A helical minibinder for NADH-quinone oxidoreductase subunit C

The starting design is a 65-residue minibinder that lays two helices against subunit C of bacterial NADH-quinone oxidoreductase. All structures and changes in binding described here come from computation, not experiment.

Target sequence: MTPERFSRQLEQFFGTEARFADKGGAQWEVKIPRDRCLPLLSFCRENSFVHLAFVSAIDWIGEDEIELVYHLWSYEHRVHVLVKTRLEREKPWMFTAYRLWGHAQAYEQEIHEMMGVFFLGNPDLSSLFLHNWKDRPPLRKDFDSRAYSMKAYTLSGLGLAPEDEEDANVPS

Starting design: DIEKEILIDAAKSMKKALKEYKEKVKNGSNPEDDRQYKKLKEIKESFKAALKDSGYEELIPIIFD

A model of the two together, with the target as the first chain:
């Protein structure tokens, strides 16, 4: 499958809501609104992207958003797809991907603990939703902590060591 | 219908979280619990809007009954 063919399929099924980019190096990017993200993930899975490598999150403090990144792989086409969606920081919720990929559950739990995102329908999160909100400091004061957490999530998913950088903005 | 199952799971999860937080607010004096409960209610309304936009509005009264 070529990037042009995949992009046309996305436009056919999602219109302008799915924004495709070929990042080169057999890596594609699709940006999608939250409410269409689950159908898009399902579409990708039905179209050979059967492997969820990991899920990561990025805290865009200056934009008042949290970005989720679903890292998908196609063994058939040997291509990565990064599915990206933005959540409002004050209403940070997403549908669970648990029924699409069972191991998404653990990534969602980690992101919830670190970023406060509510993954609705995740079977392990009911008590953690309440605990993390109660025990976590307000979202404004720990730039270095949040950046460290983002790098740690990315590292565990990719198997890469992060650079320890003084400006703690997102590495992706 | 896997999307419908996911939406039902999500709604059950939200209902449980709201119930638990409502009890924490009733039984506690922690202002943080009240703030978090208000935020959960905002998330509930955002989720209900998503159900309407996805054509699953009929699930709302069944789930949040």

The binder's first helix runs from target Leu38 and Arg99, past Phe95 and Leu120, to Ser126 and Leu130. Binder Glu5 and Asp9 both form salt bridges with target Arg99. The second helix rests on the target's aromatic Trp93, Phe95, Phe118 and Trp133, with binder Ser46 hydrogen-bonded to target Arg34 and Trp93. Each step mutates the best design so far and is compared with it.

Step 1. Ala10→Trp enlarges a first-helix residue that touches target Leu120. The mutation is predicted to be very harmful and is dropped. No reliable binding arrangement emerges, probably because the helix lies too close to the target's strands here to admit an indole ring.

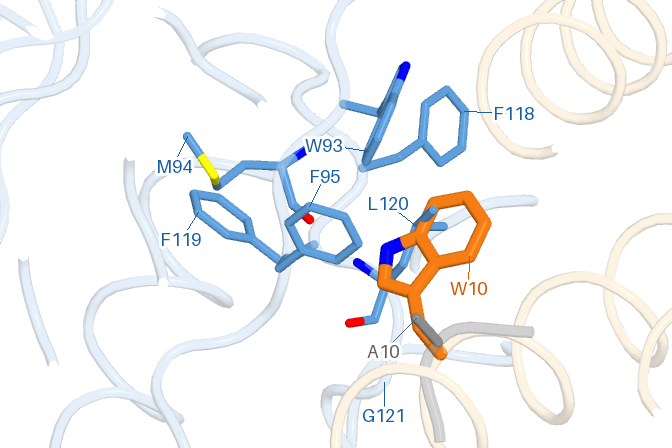
Ala10→Trp overlaid on the earlier pose near target Phe95, Phe118 and Leu120, with the old side chain gray, the new one orange and target residues blue. Throughout, dashed lines are the polar contacts of just the one model drawn; a bond that most other predictions lack is treated as absent in the text.

Step 2. Leu7→Tyr replaces a first-helix side chain lying against target Phe95. The variant is expected to be a stronger binder and becomes the best design so far. Tyrosine keeps that contact and also reaches target Leu38, although binder Lys16 loses its hydrogen bond to target Ser126. The ring plausibly covers more of this nonpolar patch.

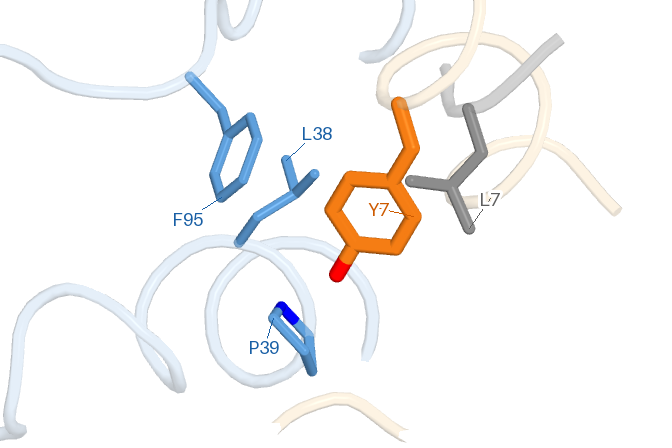
Leu7→Tyr with target Leu38, Pro39 and Phe95.

Step 3. Tyr21→Phe removes a hydroxyl late in the first helix, where the tyrosine now has no consistent target contact. The change is predicted to be harmless but offers no advantage, so tyrosine stays. Phenylalanine touches target Leu130, a contact that seems to count for little.

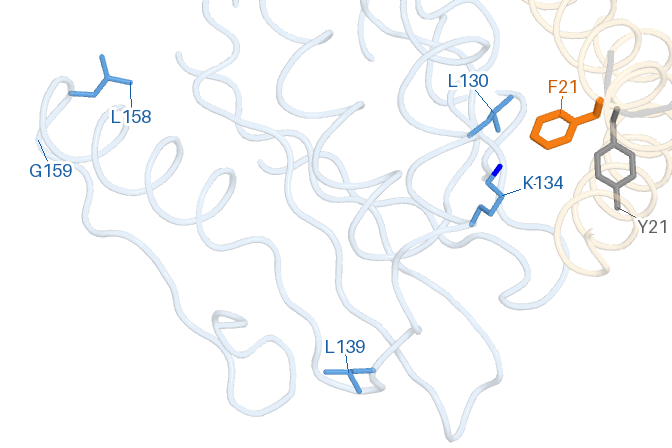
Tyr21→Phe near target Leu130, Lys134 and Leu139.

Step 4. Asp9→Tyr exchanges the first-helix carboxylate paired with target Arg99 for an aromatic ring. A much weaker binder is expected, and the mutation is set aside. The variant cannot be placed on the target with confidence. It gives up the salt bridge, and its broad, rigid ring may fit too poorly beside the arginine to compensate.

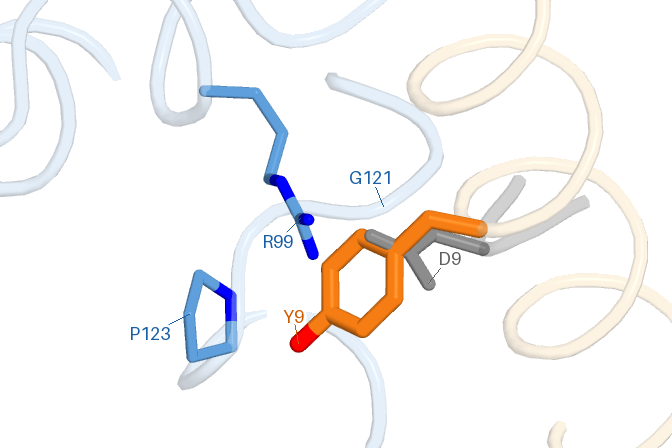
Asp9→Tyr with target Arg99, Gly121 and Pro123.

Step 5. Tyr21→Thr puts a small polar residue in place of the same loosely engaged tyrosine. Predicted binding is about unchanged, and tyrosine again stays. Threonine finds no lasting partner, and the binder shifts on the target. With step 3, this suggests that position 21 contributes little.

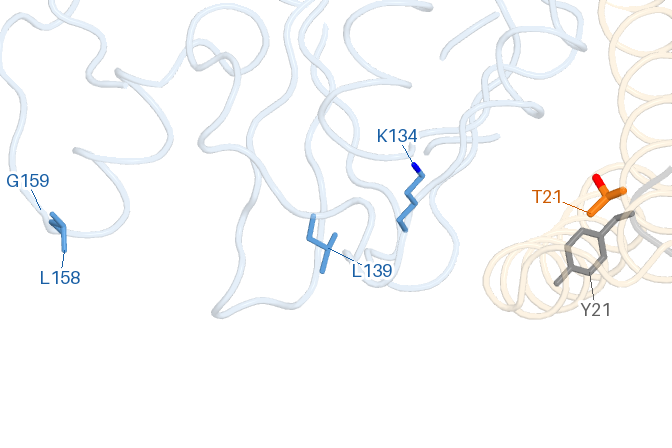
Tyr21→Thr near target Lys134, Leu139 and Leu158.

Step 6. Ile43→Phe enlarges a second-helix residue that sits against target Lys91 and Trp93. This is predicted to be harmful and is not kept. The ring additionally reaches target Pro92, Phe118, Phe129 and Trp133, but hydrogen bonds disappear between binder Ser13 and the target's Gly121 backbone, and between binder Ser46 and target Arg34 and Trp93. The extra bulk may push these polar partners apart, so more contact need not mean a better fit.

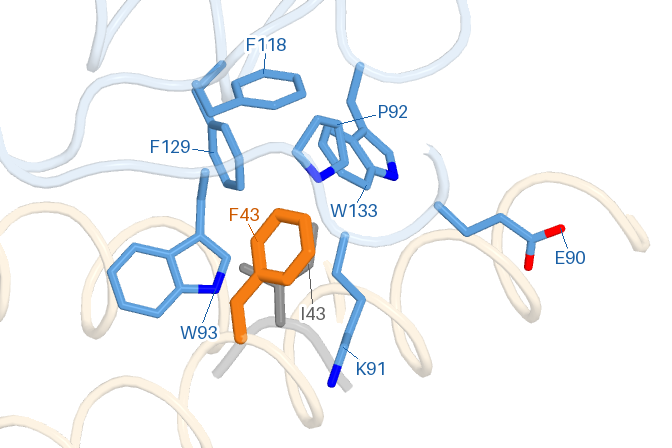
Ile43→Phe among target Lys91, Trp93, Phe118, Phe129 and Trp133.

Step 7. Phe47→Asp alters the second-helix residue that meets target Trp93, Phe95 and Leu120. The variant is expected to be a far weaker binder and is discarded. It has no dependable modelled position. The likely cause is the loss of a central hydrophobic side chain, compounded by the cost of burying a charge.

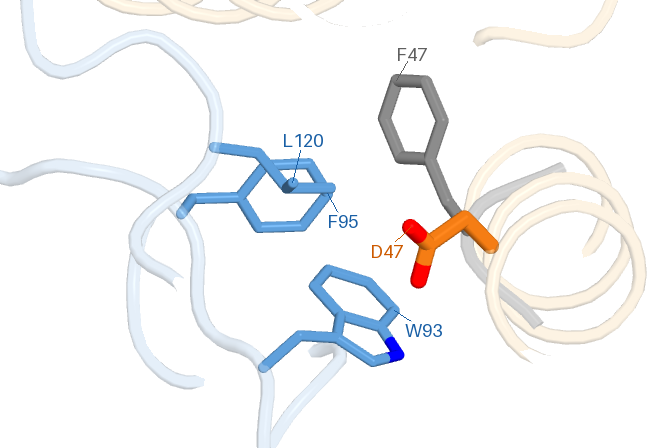
Phe47→Asp overlaid on the earlier pose, with target Trp93, Phe95 and Leu120.

Step 8. Ser13→Leu replaces the first-helix serine that hydrogen-bonds to the backbone of target Gly121. The predicted harm is large, so serine remains. No well-defined complex results. Leucine cannot make the hydrogen bond and is probably too big for so close an approach to the target's backbone.

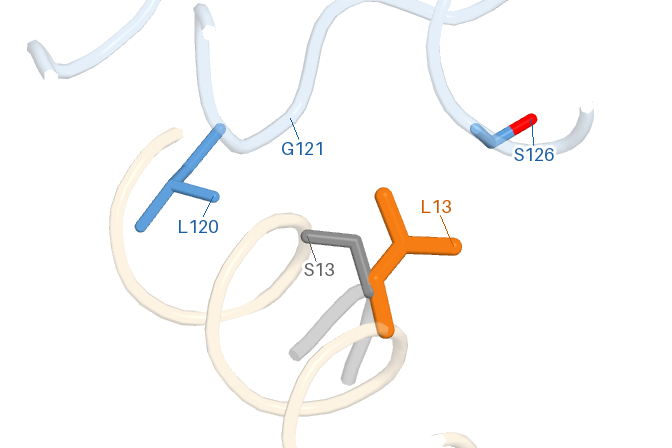
Ser13→Leu with target Leu120, Gly121 and Ser126.

Step 9. Ile6→Ser and Ala10→Met are made together in the first helix. The isoleucine touches target Leu38 and Arg99, and the alanine touches target Phe95 and Leu120. The pair is predicted to be very harmful, and neither is retained. The binder's placement becomes uncertain. Crowding at position 10 would agree with step 1, but lost nonpolar contact at position 6 could also contribute.

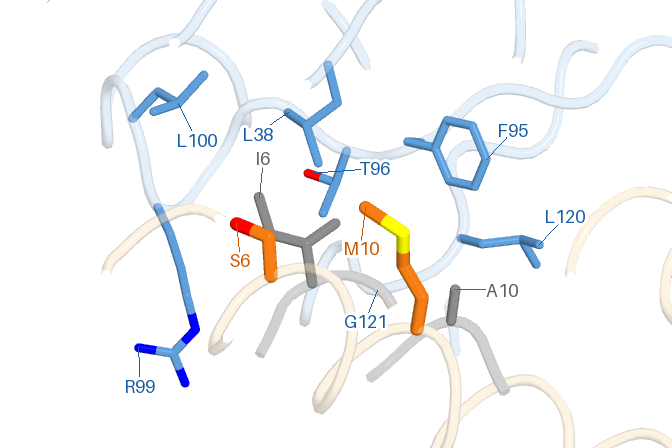
Ile6→Ser and Ala10→Met near target Leu38, Phe95, Arg99 and Leu120.

Step 10. Leu40→Glu and Phe47→Arg add charges to the second helix. The leucine currently has no regular partner, while the phenylalanine lies against target Trp93, Phe95 and Leu120. Binding is expected to be much weaker, and both mutations are dropped. No credible docking emerges. A charge in the hydrophobic site at position 47 could explain this, as in step 7, though the glutamate's share is unknown.

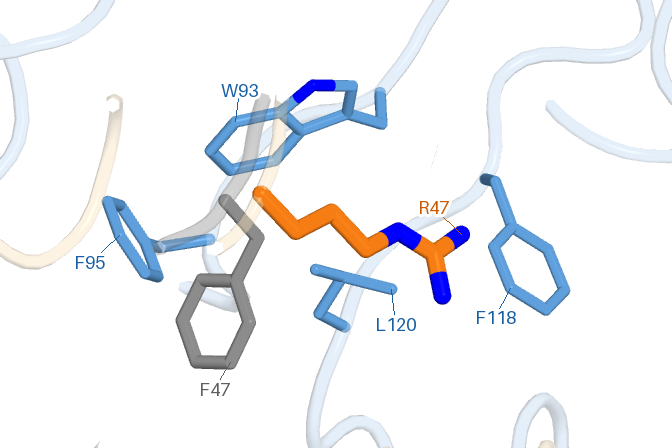
Phe47→Arg overlaid on the earlier pose, with target Trp93, Phe95, Phe118 and Leu120.

Step 11. Ala17→Glu lengthens a first-helix residue with no sustained target contact. The result is expected to be a weaker binder and is not carried forward. Glutamate only grazes target Ser126, Phe129 and Leu130, and binder Ile43 loses touch with target Lys91. These largely nonpolar neighbours probably offer a carboxylate little in exchange for the water it displaces.

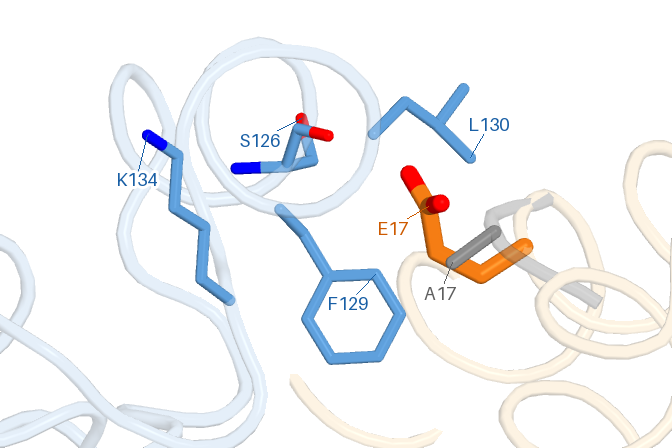
Ala17→Glu near target Ser126, Phe129 and Leu130.

Step 12. Ile6→Thr shortens the side chain touching target Leu38 and Arg99 while preserving its branch. The mutation is predicted to be helpful and joins Tyr7 in the best design so far. Threonine stays against target Leu38 but no longer meets Arg99. The contacts alone do not explain the gain, although a smaller, partly polar residue may sit more easily here.

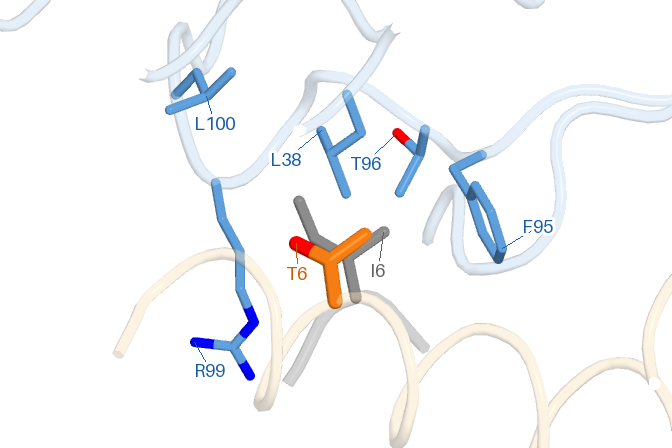
Ile6→Thr with target Leu38, Thr96 and Arg99.

Step 13. Leu40→Phe places a ring on the second helix where leucine makes no persistent contact. The prediction is essentially neutral, and leucine is retained. Phenylalanine reaches target Phe118 and Phe129, while binder Lys24 comes near the similarly charged target Lys134. Repulsion may offset the added packing.

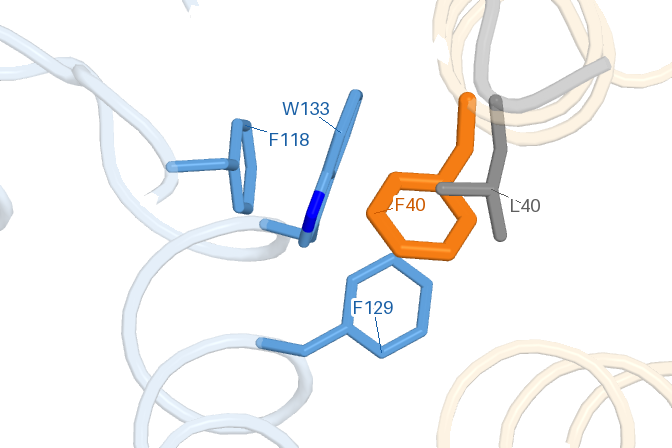
Leu40→Phe with target Phe118, Phe129 and Trp133.

Step 14. Glu3→Leu and Ala17→Leu are combined in the first helix. The glutamate rests against target Pro39, and the alanine now just brushes target Phe129. A stronger binder is expected, and both mutations are carried forward. Leu3 contacts target Leu38 as well as Pro39, and Leu17 reaches target Phe118. Binder Ser13 also meets target Leu120, while binder Tyr21 loses contact with target Phe129. Both leucines plausibly cover hydrophobic surface, but neither is tested alone, so the credit cannot be divided.

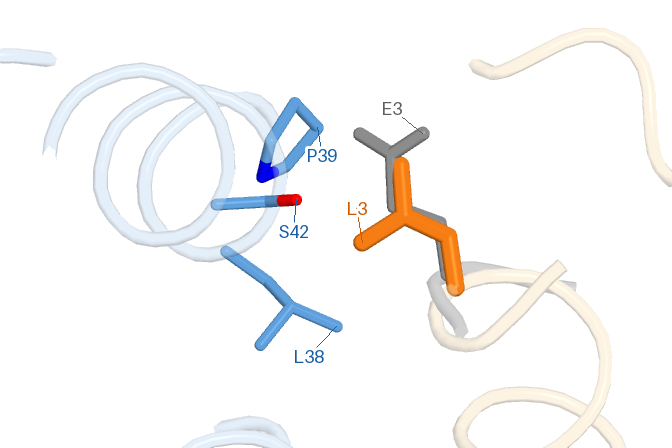
Glu3→Leu with target Leu38, Pro39 and Ser42.

Step 15. Asp9→Met removes the aspartate's salt bridge to target Arg99. This is predicted to be helpful, and the variant becomes the best design so far. Methionine lies along target Tyr98, Arg99 and Gly121. Binder Leu3 gains contact with target Ser42 and binder Thr6 with target Thr96, while binder Glu5 packs less closely against the arginine. A slim, flexible chain seems to fit where the tyrosine of step 4 does not, with enough packing to outweigh the lost ion pair.

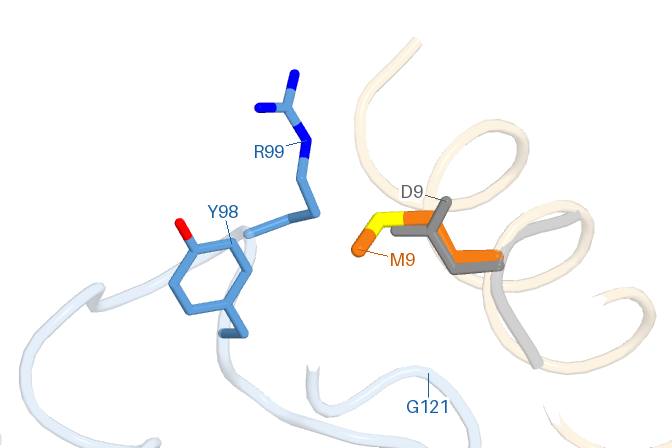
Asp9→Met with target Tyr98, Arg99 and Gly121.

Step 16. Glu20→Lys reverses the charge of a first-helix residue touching target Leu130. The variant is expected to be a weaker binder, so glutamate stays. Lysine still touches that leucine, and binder Glu32 and Ala50 gain contacts with target Lys134 and Phe95, respectively. Nothing in these contacts accounts for the decline.

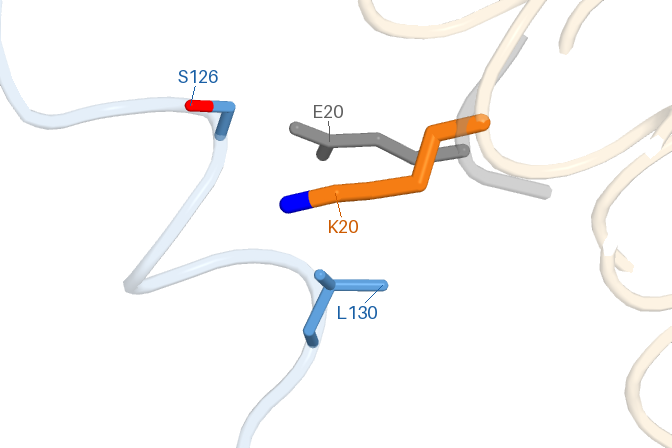
Glu20→Lys with target Ser126 and Leu130.

Step 17. Met9→Lys introduces a positive charge where methionine meets target Tyr98, Arg99 and Gly121. The mutation is predicted to be very harmful and is discarded. Lysine keeps only the contact with the arginine, bringing like charges together, and binder Thr6 separates from target Thr96. Binder Lys39 trades its contact with target Pro92 for a salt bridge to target Glu90. Repulsion and lost packing at position 9 probably dominate, since lysine is otherwise long and flexible like methionine.

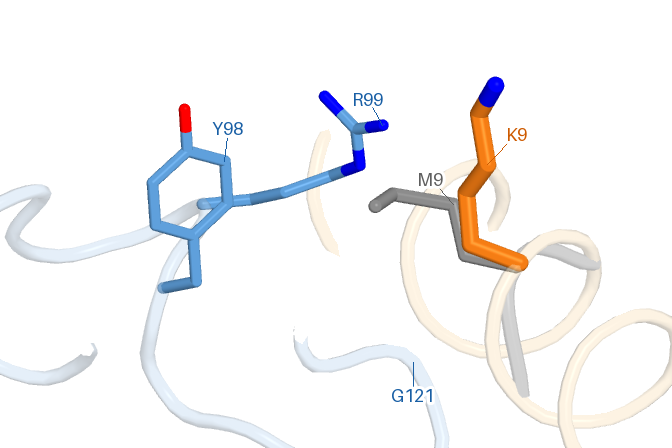
Met9→Lys with target Tyr98, Arg99 and Gly121.

Step 18. Glu5→Leu replaces the first helix's remaining salt-bridge partner for target Arg99. Weaker binding is predicted, and glutamate is kept. Leucine does lie against the arginine, and binder Leu40 gains target Phe129, while binder Tyr21 loses target Leu130. With Asp9 already gone, the arginine may need this carboxylate more than another nonpolar neighbour.

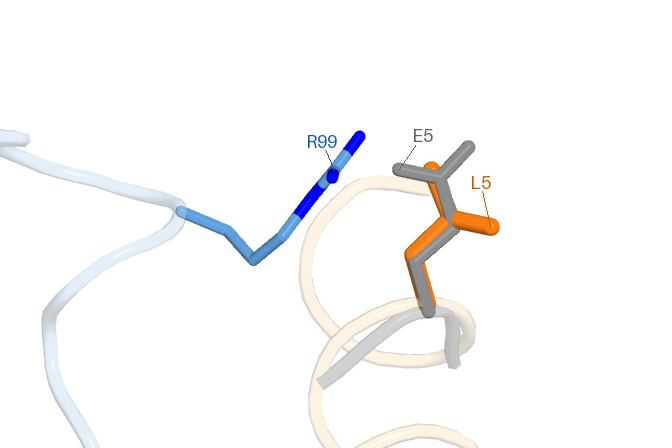
Glu5→Leu beside target Arg99.

Step 19. Ala10→Ile adds a branched side chain where alanine touches target Phe95 and Leu120. This is predicted to be harmful and is not adopted. Isoleucine keeps those contacts and adds target Thr96, but the binder shifts. Binder Thr6, Tyr7 and Met9 lose target Thr96, Phe95 and Gly121, respectively, and new salt bridges to target Glu88 and Lys91 do not make up the difference. As with the other enlargements here, the likely problem is too little room.

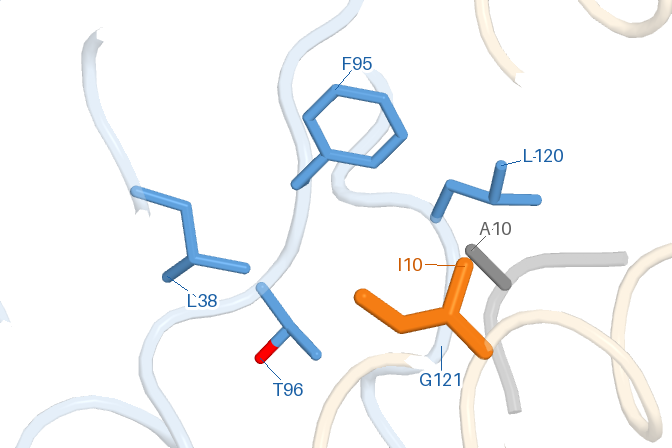
Ala10→Ile with target Phe95, Thr96, Leu120 and Gly121.

The best design overall comes from step 15 and carries Glu3→Leu, Ile6→Thr, Leu7→Tyr, Asp9→Met and Ala17→Leu, all in the first helix. It is expected to be a much stronger binder than the starting design, and its interface is modelled with confidence.

Final design: DILKETYIMAAKSMKKLLKEYKEKVKNGSNPEDDRQYKKLKEIKESFKAALKDSGYEELIPIIFD

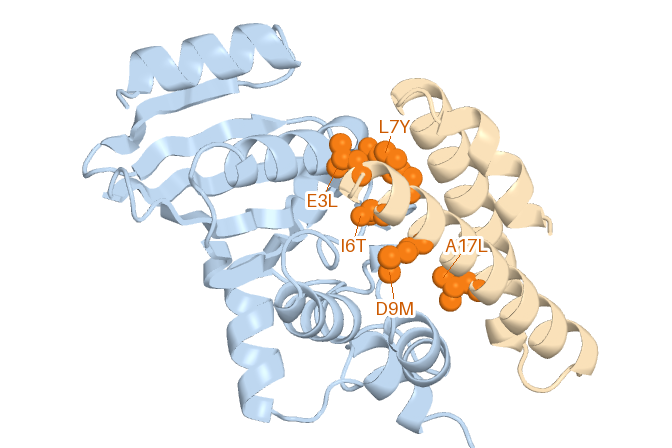
The final complex, with the target pale blue, the binder pale orange and side chains that differ from the start as orange spheres.

The predictions favor a binder that covers the target's Trp93, Phe95 and Leu120 with a hydrophobic ring, as binder Phe47 does, while staying small where the surfaces meet closely. That means alanine at binder position 10 and serine at 13, whose hydroxyl reaches the target's Gly121 backbone. On the second helix, isoleucine is preferred to phenylalanine at 43, apparently because it preserves hydrogen bonds such as those of binder Ser46.

Around target Leu38, the predictions favor tyrosine at binder position 7 and threonine at 6. Leucines at 3 and 17 are favored as a pair, the latter lying near target Phe118 and Phe129. Target Arg99 is best served by an acid at binder position 5 and a flexible, uncharged chain at 9. Glutamate is preferred to lysine at 20, while positions 21 and 40 tolerate some variation. The changes to avoid, by these predictions, are added bulk at 10, 13 or 43, a charge at 47, an acid at 17, and a positive charge or bulky ring at 9.